Target, an L,D-TPase catalytic domain-containing protein from Micromonospora: MKPTKAAQLTSLPAGTAQVVIVTGEGWRTTHATLETYDRAGDHWRPALPPLPARIGADGFSDRHVEGVPTTPTGVYAIGPTVYGIAADPGVRHPYHRVAVGDWWNAEPDSPHYNSFQRSAEPLGGQSEALWREDPAYTHFAVITYNMPPTVPVPVAHAGSGIFLHQFSRTEGNPTAGCVSLSHEHLVAVLTWLDPEAAPHIVLSPAERLDRY

Starting nanobody and first reference, numbered sequentially along the chain: QVQLVESGGGLVQAGGSLRLSCAASGRTSSINTMGWFRQAPGKEREFVAAIMFSRDKAYYADSVKGRFTISRDNAKNTVYLQMNSLKPEDTAVYYCAALTSKRPSFPFETRYSYWGQGTQVTVSS

Predicted complex (target, then binder):
Amino acid sequence: MKPTKAAQLTSLPAGTAQVVIVTGEGWRTTHATLETYDRAGDHWRPALPPLPARIGADGFSDRHVEGVPTTPTGVYAIGPTVYGIAADPGVRHPYHRVAVGDWWNAEPDSPHYNSFQRSAEPLGGQSEALWREDPAYTHFAVITYNMPPTVPVPVAHAGSGIFLHQFSRTEGNPTAGCVSLSHEHLVAVLTWLDPEAAPHIVLSPAERLDRY
Amino acid sequence: QVQLVESGGGLVQAGGSLRLSCAASGRTSSINTMGWFRQAPGKEREFVAAIMFSRDKAYYADSVKGRFTISRDNAKNTVYLQMNSLKPEDTAVYYCAALTSKRPSFPFETRYSYWGQGTQVTVSS
């Protein structure tokens, strides 16, 4: 039995029973592999087959900032809410069906920076009108980079809106920093996620996975 | 407030090359990214290439990477798309677009504020 990538992890919270690991070959790749694991006693068991994924157009970064299309390396929570323009595909998380006026705040000076916000009026900065991102935001989960619980207060300009979502139009496009999958693969992952398992995600070049 | 004019489209045989130009005029200082999208008959418009001015860096869809090169002439407020090794599948109307946001939203057509009228590229077999 060959060792899993999950077996080397040391930084996961003790209560985590699901982990997603997204790795690529080196820092500058825009292609990654997403792997899923369930906790089985004192070890991790693969859940789904490994899935092809896309990441930021500039690859991974351990110094991610707003305006740079990198995927931030680290260990993050997933959730607590799953969102989507389309109807709930059967997720175990609370599901919010996105409607007109639903935003992700990306204004660094806002007390709501890097969070969901309902507003009839456009928000400042680079805030995202979530209902306009069809098909990319058909369904998506939040990766808690630069937000609670990963940090108590988002750091201004450190980056916002890192999601797990589906490919926009073709699987050939890198992202602006999010992790993307085909629709079919994304739904499989989102319906496997269980909030009672405190799911976490690890984002890293394969050669640096030992840091987590 | 920004006008974009494409040029350089036409008919070319498979394996050939073509260079598209997009000249920007008006309030061009607000532009942070210029890019190219294309739309084949009966298909959705898709991302081709973009160059972020603030980073002086180019990005490509996988389908064109290694064959197409986007470049910029700041003195003329013009971007170019050099298209080599053309295939019949590259046949489309090519649109130039400009993004004023500093967010790296270049793959998402819905984020672009300004669009050109398009130029036809036809690649014969």
């Amino acid at each position: 039995m060959k060792p899993t990538k999950a077996a080397q992890l040391t930084s996961l919270p003790a209560g985590t029973a699901q982990v997603v690991i997204v790795t690529g070959e080196g820092w500058r790749t825009t292609h990654a592999t997403l792997e899923t694991y369930d906790r089985a006693g004192d070890h991790w068991r693969p859940a789904l087959p490994p899935l092809p994924a896309r990441i930021g157009a500039d690859g991974f970064s351990d110094r991610h900032v707003e305006g740079v299309p990198t995927t931030p390396t680290g260990v993050y929570a997933i959730g607590p809410t799953v969102y989507g323009i389309a109807a709930d595909p059967g997720v175990r998380h609370p599901y919010h069906r996105v409607a007109v006026g639903d935003w992700w705040n990306a204004e660094p000076d806002s007390p709501h920076y890097n969070s969901f916000q309902r507003s009839a009026e456009p928000l400042g900065g680079q805030s995202e009108a979530l209902w306009r991102e069809d098909p990319a935001y058909t369904h998506f989960a939040v990766i808690t980079y630069n937000m609670p619980p990963t940090v108590p207060v988002p750091v201004a300009h450190a980056g916002s809106g890192i999601f797990l979502h589906q490919f926009s139009r073709t699987e050939g496009n890198p992202t602006a920093g999010c992790v993307s999958l085909s629709h079919e693969h994304l739904v499989a992952v989102l319906t496997w996620l269980d909030p009672e398992a405190a799911p976490h995600i690890v984002l890293s070049p394969a050669e640096r996975l030992d840091r987590y | 407030q920004v006008q974009l004019v494409e040029s350089g489209g036409g008919l070319v045989q498979a394996g050939g090359s073509l260079r598209l130009s997009c000249a920007a005029s008006g309030r061009t200082s607000s532009i942070n990214t210029m890019g190219w999208f294309r739309q084949a008959p009966g298909k959705e418009r898709e991302f081709v290439a973009a160059i972020m001015f603030s980073r002086d860096k180019a990005y490509y869809a996988d389908s064109v990477k290694g064959r197409f090169t986007i470049s910029r002439d700041n003195a003329k407020n013009t971007v170019y798309l050099q298209m080599n090794s053309l295939k019949p599948e590259d046949t489309a109307v090519y649109y130039c677009a400009a993004l004023t946001s500093k967010r790296p939203s270049f793959p998402f057509e819905t984020r672009y504020s300004y669009w050109g009228q398009g130029t036809q590229v036809t690649v014969s077999s």

All structures and binding effects below were model predictions, not experimental findings.

## Variant 1

Phenylalanine went in place of the binder's Arg111, a CDR3 residue salt-bridged to target Glu128 and Glu133. The effect on binding was a probable impairment. The ring packed against Glu133 but could pair with neither charge, which likely explained the loss.

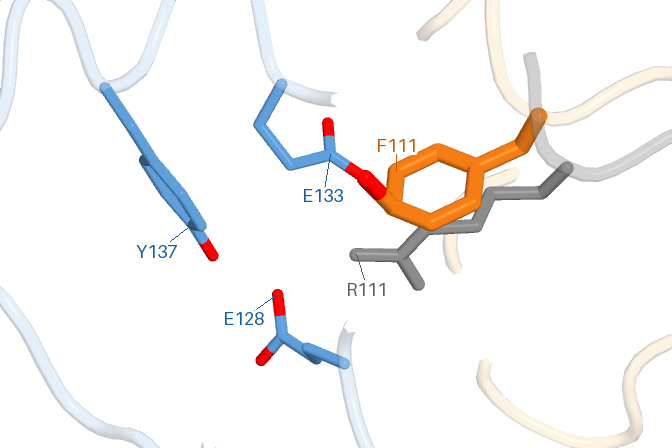
Phenylalanine in place of Arg111 near target Glu128 and Glu133, with the old side chain gray, the new one orange and target residues blue. Here and below, any dashes link polar atoms that lie close in one sampled model; the text counts only contacts that most of the models share.

## Variant 2

CDR3 received serine in place of Leu99, alanine in place of Pro104 and phenylalanine in place of Pro107. Leu99 had no lasting contact, Pro104 lay against target Gly67, Val68 and Pro69, and Pro107 grazed target Pro174. The predicted hold was much tighter, and this became the reference.

Ser99 made no steady contact, and Ala104 kept proline's partners. Phe107 spread across target Ala57, Asn173, Pro174 and Thr175, while the binder's Phe106 left Ala57. The broad aromatic contact was a plausible source of the gain, though no change was tested alone.

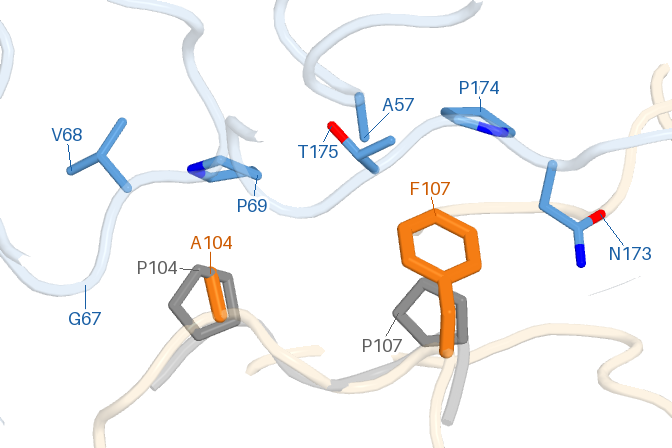
Alanine in place of Pro104 and phenylalanine in place of Pro107, with target Ala57, Gly67 to Pro69 and Asn173 to Thr175.

## Variant 3

Histidine in place of the binder's Thr110, a CDR3 residue hydrogen-bonded to target Glu133, was predicted to weaken affinity. The bond survived, but binder Phe108 left target Glu133 and Ala136, and binder Arg103 left target Ala106. The larger side chain may have nudged the loop.

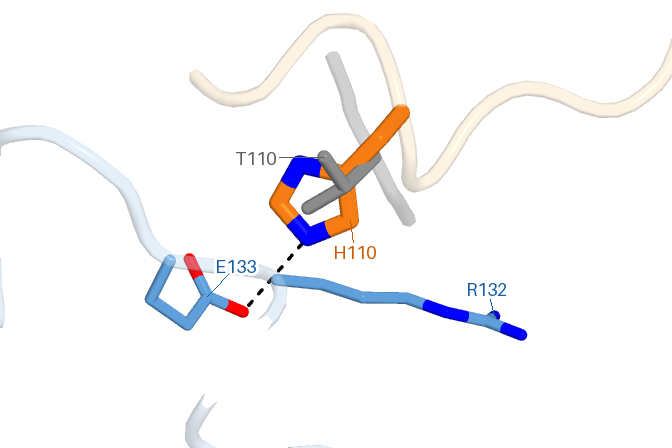
Histidine in place of Thr110, beside target Arg132 and Glu133.

## Variant 4

The binder took isoleucine in place of Thr110 and phenylalanine in place of Arg111, which had bonded to target Glu133 and, for the arginine, Glu128. The result was a probable impairment. Ile110 rested on target Arg132, Phe111 found no steady partner, and binder Arg103 lost its hydrogen bond to target Ser160. Two nonpolar side chains presumably served this acidic patch poorly.

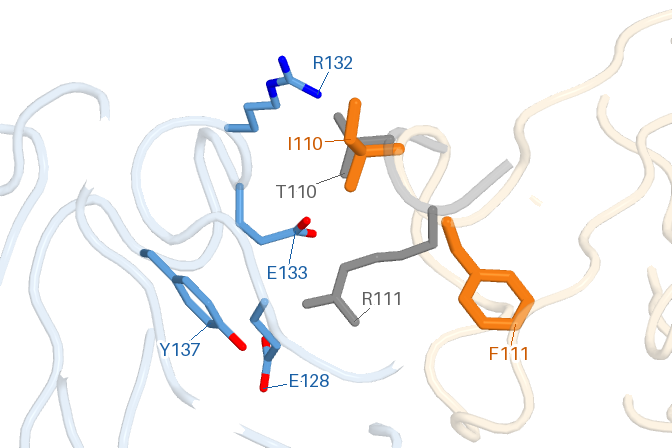
Isoleucine in place of Thr110 and phenylalanine in place of Arg111, near target Glu128, Arg132 and Glu133.

## Variant 5

The change was isoleucine in place of the binder's Phe106, which leaned on target Pro69 from CDR3. The modelled hold was tighter, and the change was carried forward. Ile106 had no steady target contact, so the contacts did not explain the gain.

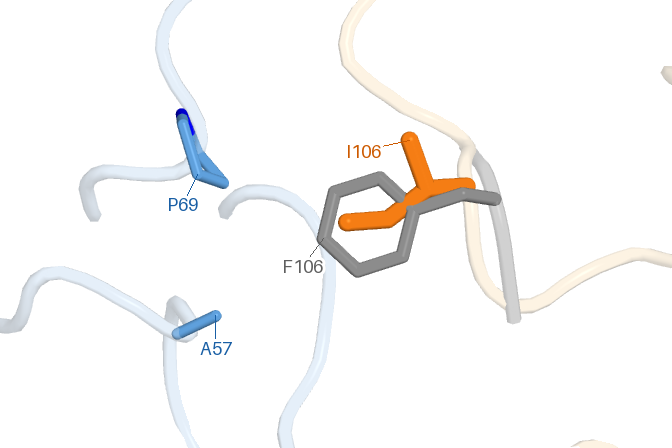
Isoleucine in place of Phe106, near target Ala57 and Pro69.

## Variant 6

The binder received arginine in place of Tyr59, glycine in place of Glu109 and phenylalanine in place of Arg111. Tyr59, in CDR2, packed against target Ala57, Asp58 and Pro69 and hydrogen-bonded to Asp58. Glu109 had no steady partner, and Arg111 paired with target Glu128 and Glu133.

Predicted affinity fell sharply, and the binder could not be placed reliably. Phe111 had already been unfavorable alone, and losing the tyrosine probably added to the damage.

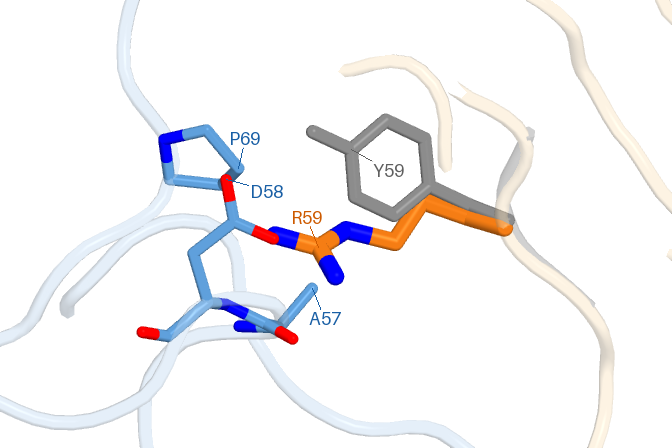
Arginine in place of Tyr59, overlaid on the earlier design's pose, with target Ala57, Asp58 and Pro69.

## Variant 7

Tyrosine went in place of the binder's Thr110, which touched target Arg132 and Glu133 and hydrogen-bonded to the latter. A large impairment was predicted. Tyr110 kept the packing without the bond, and binder Phe108 slipped off target Tyr137. As with histidine, a ring seemed too bulky here.

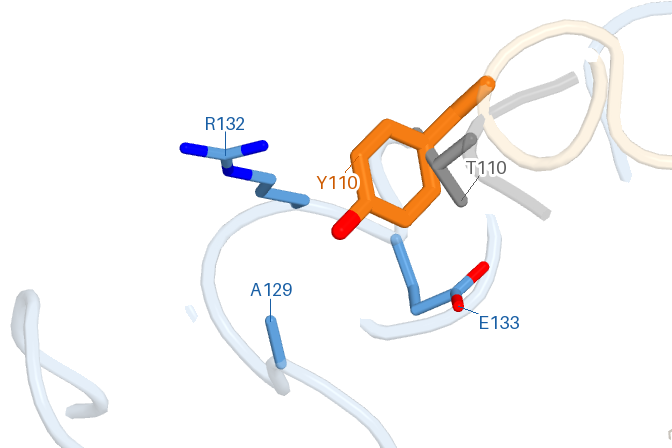
Tyrosine in place of Thr110, with target Ala129, Arg132 and Glu133.

## Variant 8

CDR3 took alanine in place of Ser101, valine in place of Ala104 and glycine in place of Ser105. Ser101 hydrogen-bonded to target Gln126, Ala104 lay along target Gly67 to Pro69, and Ser105 brushed target Ala176. The computed hold was much looser.

Ala101 lost the bond, Val104 kept only Gly67, and Gly105 had no steady contact. Binder Arg103 also lost its bond to target Ser160. A missing hydroxyl, a branched side chain and a more flexible backbone could each have contributed.

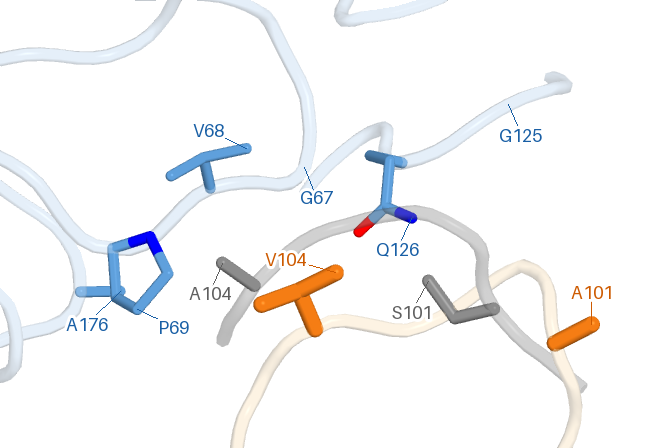
Alanine in place of Ser101 and valine in place of Ala104, with target Gly67 to Pro69 and Gln126.

## Variant 9

The binder received tyrosine in place of Arg55, leucine in place of Lys102 and asparagine in place of Arg103. Arg55, in CDR2, was salt-bridged to target Asp58. In CDR3, Lys102 contacted target Gln126, while Arg103 paired with target Glu66 and Glu128 and bonded to Gln126 and Ser160. The set was predicted to weaken affinity.

Tyr55 touched only target Val68, Leu102 kept a backbone bond to Gln126, and Asn103 merely rested against Gln126. Losing the salt bridges was the likely cost.

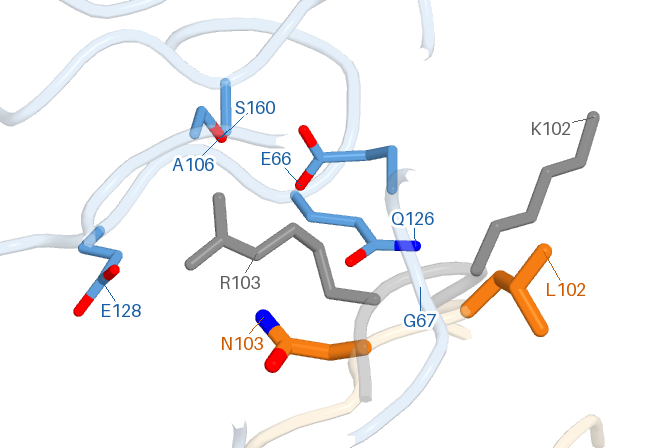
Leucine in place of Lys102 and asparagine in place of Arg103, with target Glu66, Gln126, Glu128 and Ser160.

## Variant 10

CDR3 took asparagine in place of Ser101, which bonded to target Gln126, and leucine in place of Ser105, which skimmed target Ala176. This was a probable improvement and became the reference.

Asn101 bonded to the backbone of target Gly125, and Leu105 packed against target Glu128 and Ala176. Binder Arg103 and Arg111 gained bonds to the target backbone, though Arg111 no longer showed its salt bridges. Both new side chains reached farther than serine and may have seated the loop better.

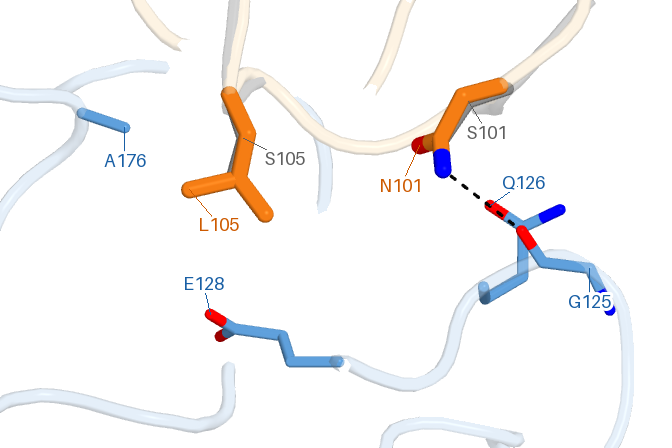
Asparagine in place of Ser101 and leucine in place of Ser105, with target Gly125, Gln126, Glu128 and Ala176.

## Variant 11

The change was aspartate in place of the binder's Tyr59, which covered target Ala57, Asp58 and Pro69. The predicted hold was far looser, with no dependable binding geometry. Aspartate lacked the ring and would have brought a like charge near Asp58, either of which could have mattered.

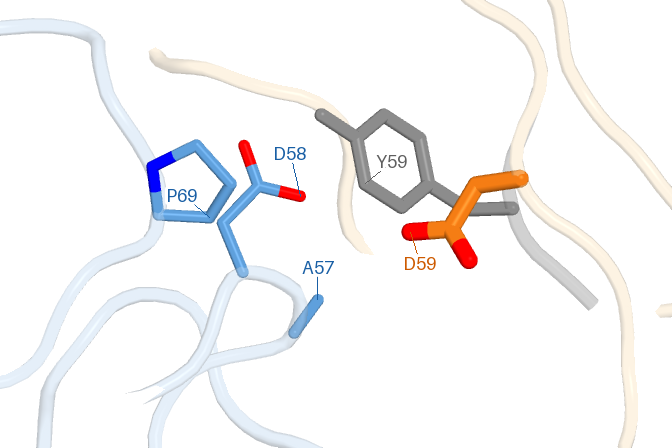
Aspartate in place of Tyr59, with target Ala57, Asp58 and Pro69.

## Variant 12

CDR3 received lysine in place of Arg103, leucine in place of Phe108 and asparagine in place of Glu109. Arg103 engaged target Glu66, Ala106, Gln126, Glu128 and Ser160. Phe108 lay against target Glu133, Ala136 and Tyr137, and Glu109 grazed target Arg169. Affinity was predicted to weaken greatly.

Lys103 kept both salt bridges but lost some packing and hydrogen bonding, Leu108 made only glancing contacts, and Asn109 had no steady partner. Binder Glu44 lost its salt bridge to Arg169, although binder Arg111 regained its own pair. Preserving charge at 103 apparently could not offset the other losses.

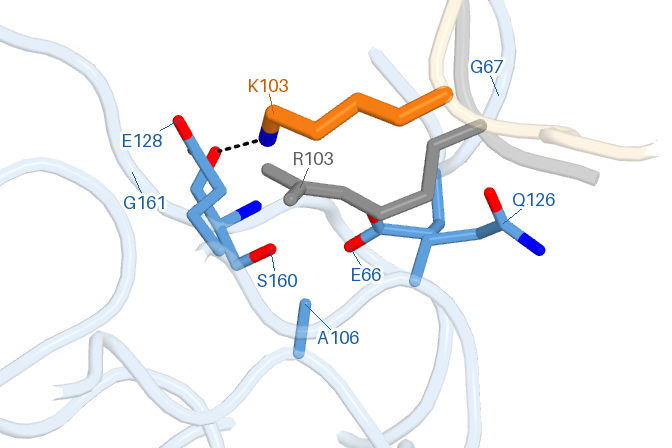
Lysine in place of Arg103, with target Glu66, Ala106, Gln126, Glu128 and Ser160.

## Variant 13

Histidine went in place of the binder's Arg55, which paired with target Asp58 and touched target Val68 and Pro69. It was a probable wash, and the reference stayed. His55 only brushed target Asp58, Gly67 and Pro69, suggesting that this salt bridge contributed little.

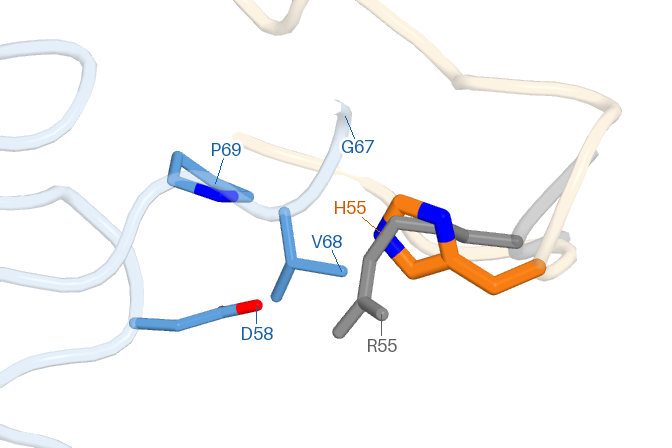
Histidine in place of Arg55, with target Asp58 and Gly67 to Pro69.

## Variant 14

The binder took tryptophan in place of Tyr59, serine in place of Phe107 and isoleucine in place of Thr110. Tyr59 and Phe107 both met target Ala57 and extended to Pro69 and Pro174, respectively, while Thr110 bonded to target Glu133. The modelled hold was much looser, and no trustworthy placement emerged. Disturbing three contact sites at once was the likely cause, but their shares could not be separated.

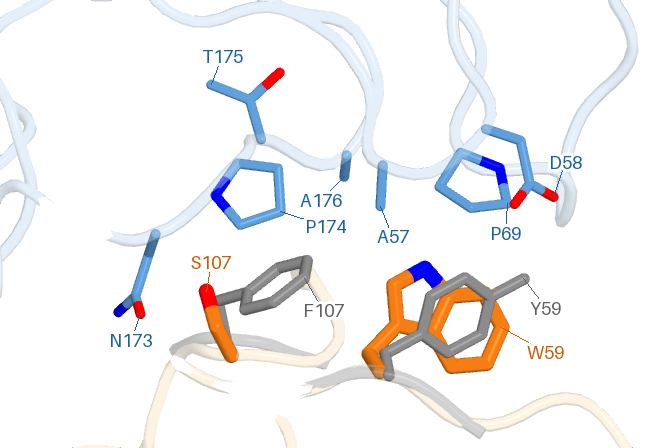
Tryptophan in place of Tyr59 and serine in place of Phe107, overlaid on the earlier design's pose, with target Ala57, Asp58, Pro69 and Asn173 to Ala176.

## Variant 15

CDR3 received lysine in place of Ser99, which had no steady contact, and proline in place of Ala104, which lay along target Gly67 to Pro69. The pair was predicted to weaken affinity. Lys99 found no partner, and Pro104 traded target Val68 for Ala176. Binder Asn101 lost its bond to target Gly125, while binder Arg111 recovered its salt bridges. Either change might have shifted the loop.

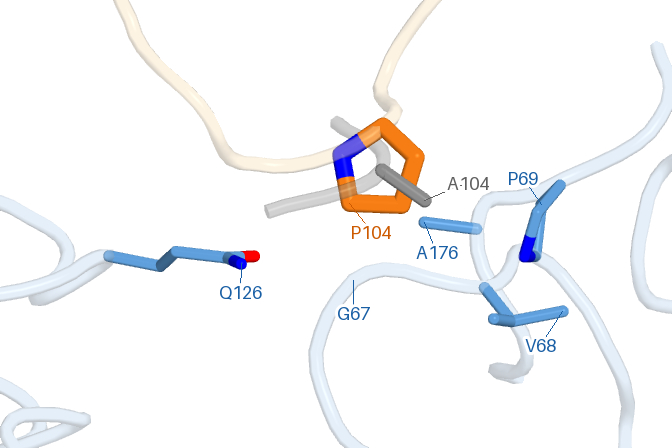
Proline in place of Ala104, with target Gly67 to Pro69 and Ala176.

## What the predictions favored

Variant 10 was the best design, with a confidently modelled interface and far better predicted binding than the start. It carried Ser99, Asn101, Ala104, Leu105, Ile106 and Phe107, all in CDR3.

Final sequence: QVQLVESGGGLVQAGGSLRLSCAASGRTSSINTMGWFRQAPGKEREFVAAIMFSRDKAYYADSVKGRFTISRDNAKNTVYLQMNSLKPEDTAVYYCAASTNKRALIFFETRYSYWGQGTQVTVSS

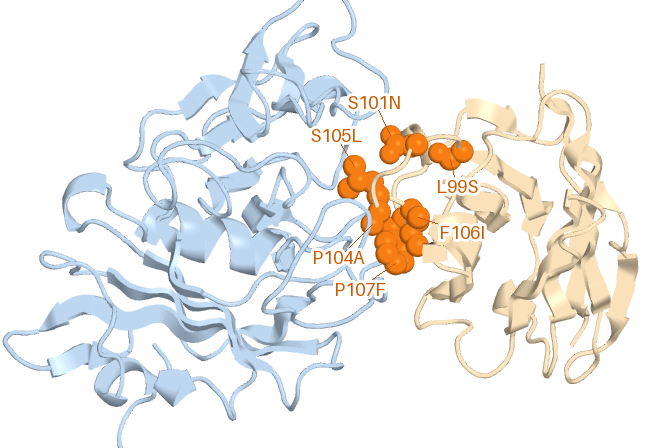
The final complex, with the target pale blue, the binder pale orange and side chains differing from the start as orange spheres.

The predictions favored aromatic rings at three binder positions: Tyr59 on target Ala57, Asp58 and Pro69, Phe107 on target Ala57 and Asn173 to Thr175, and Phe108 near target Ala136 and Tyr137. The target's acidic patch of Glu66, Glu128 and Glu133 suited binder arginines at 103 and 111 and a small hydrogen-bonding threonine at 110. The preferred CDR3 also had a polar residue at 101, alanine at 104, leucine at 105 and isoleucine at 106. Support for 101, 103, 104, 105, 107 and 108 came only from combined changes.

Binder position 55 tolerated histidine, while framework Glu44 and Asp62, paired with target Arg169 and Arg54, went untested. The clearest things to avoid were aspartate at 59, rings at 110 and phenylalanine at 111.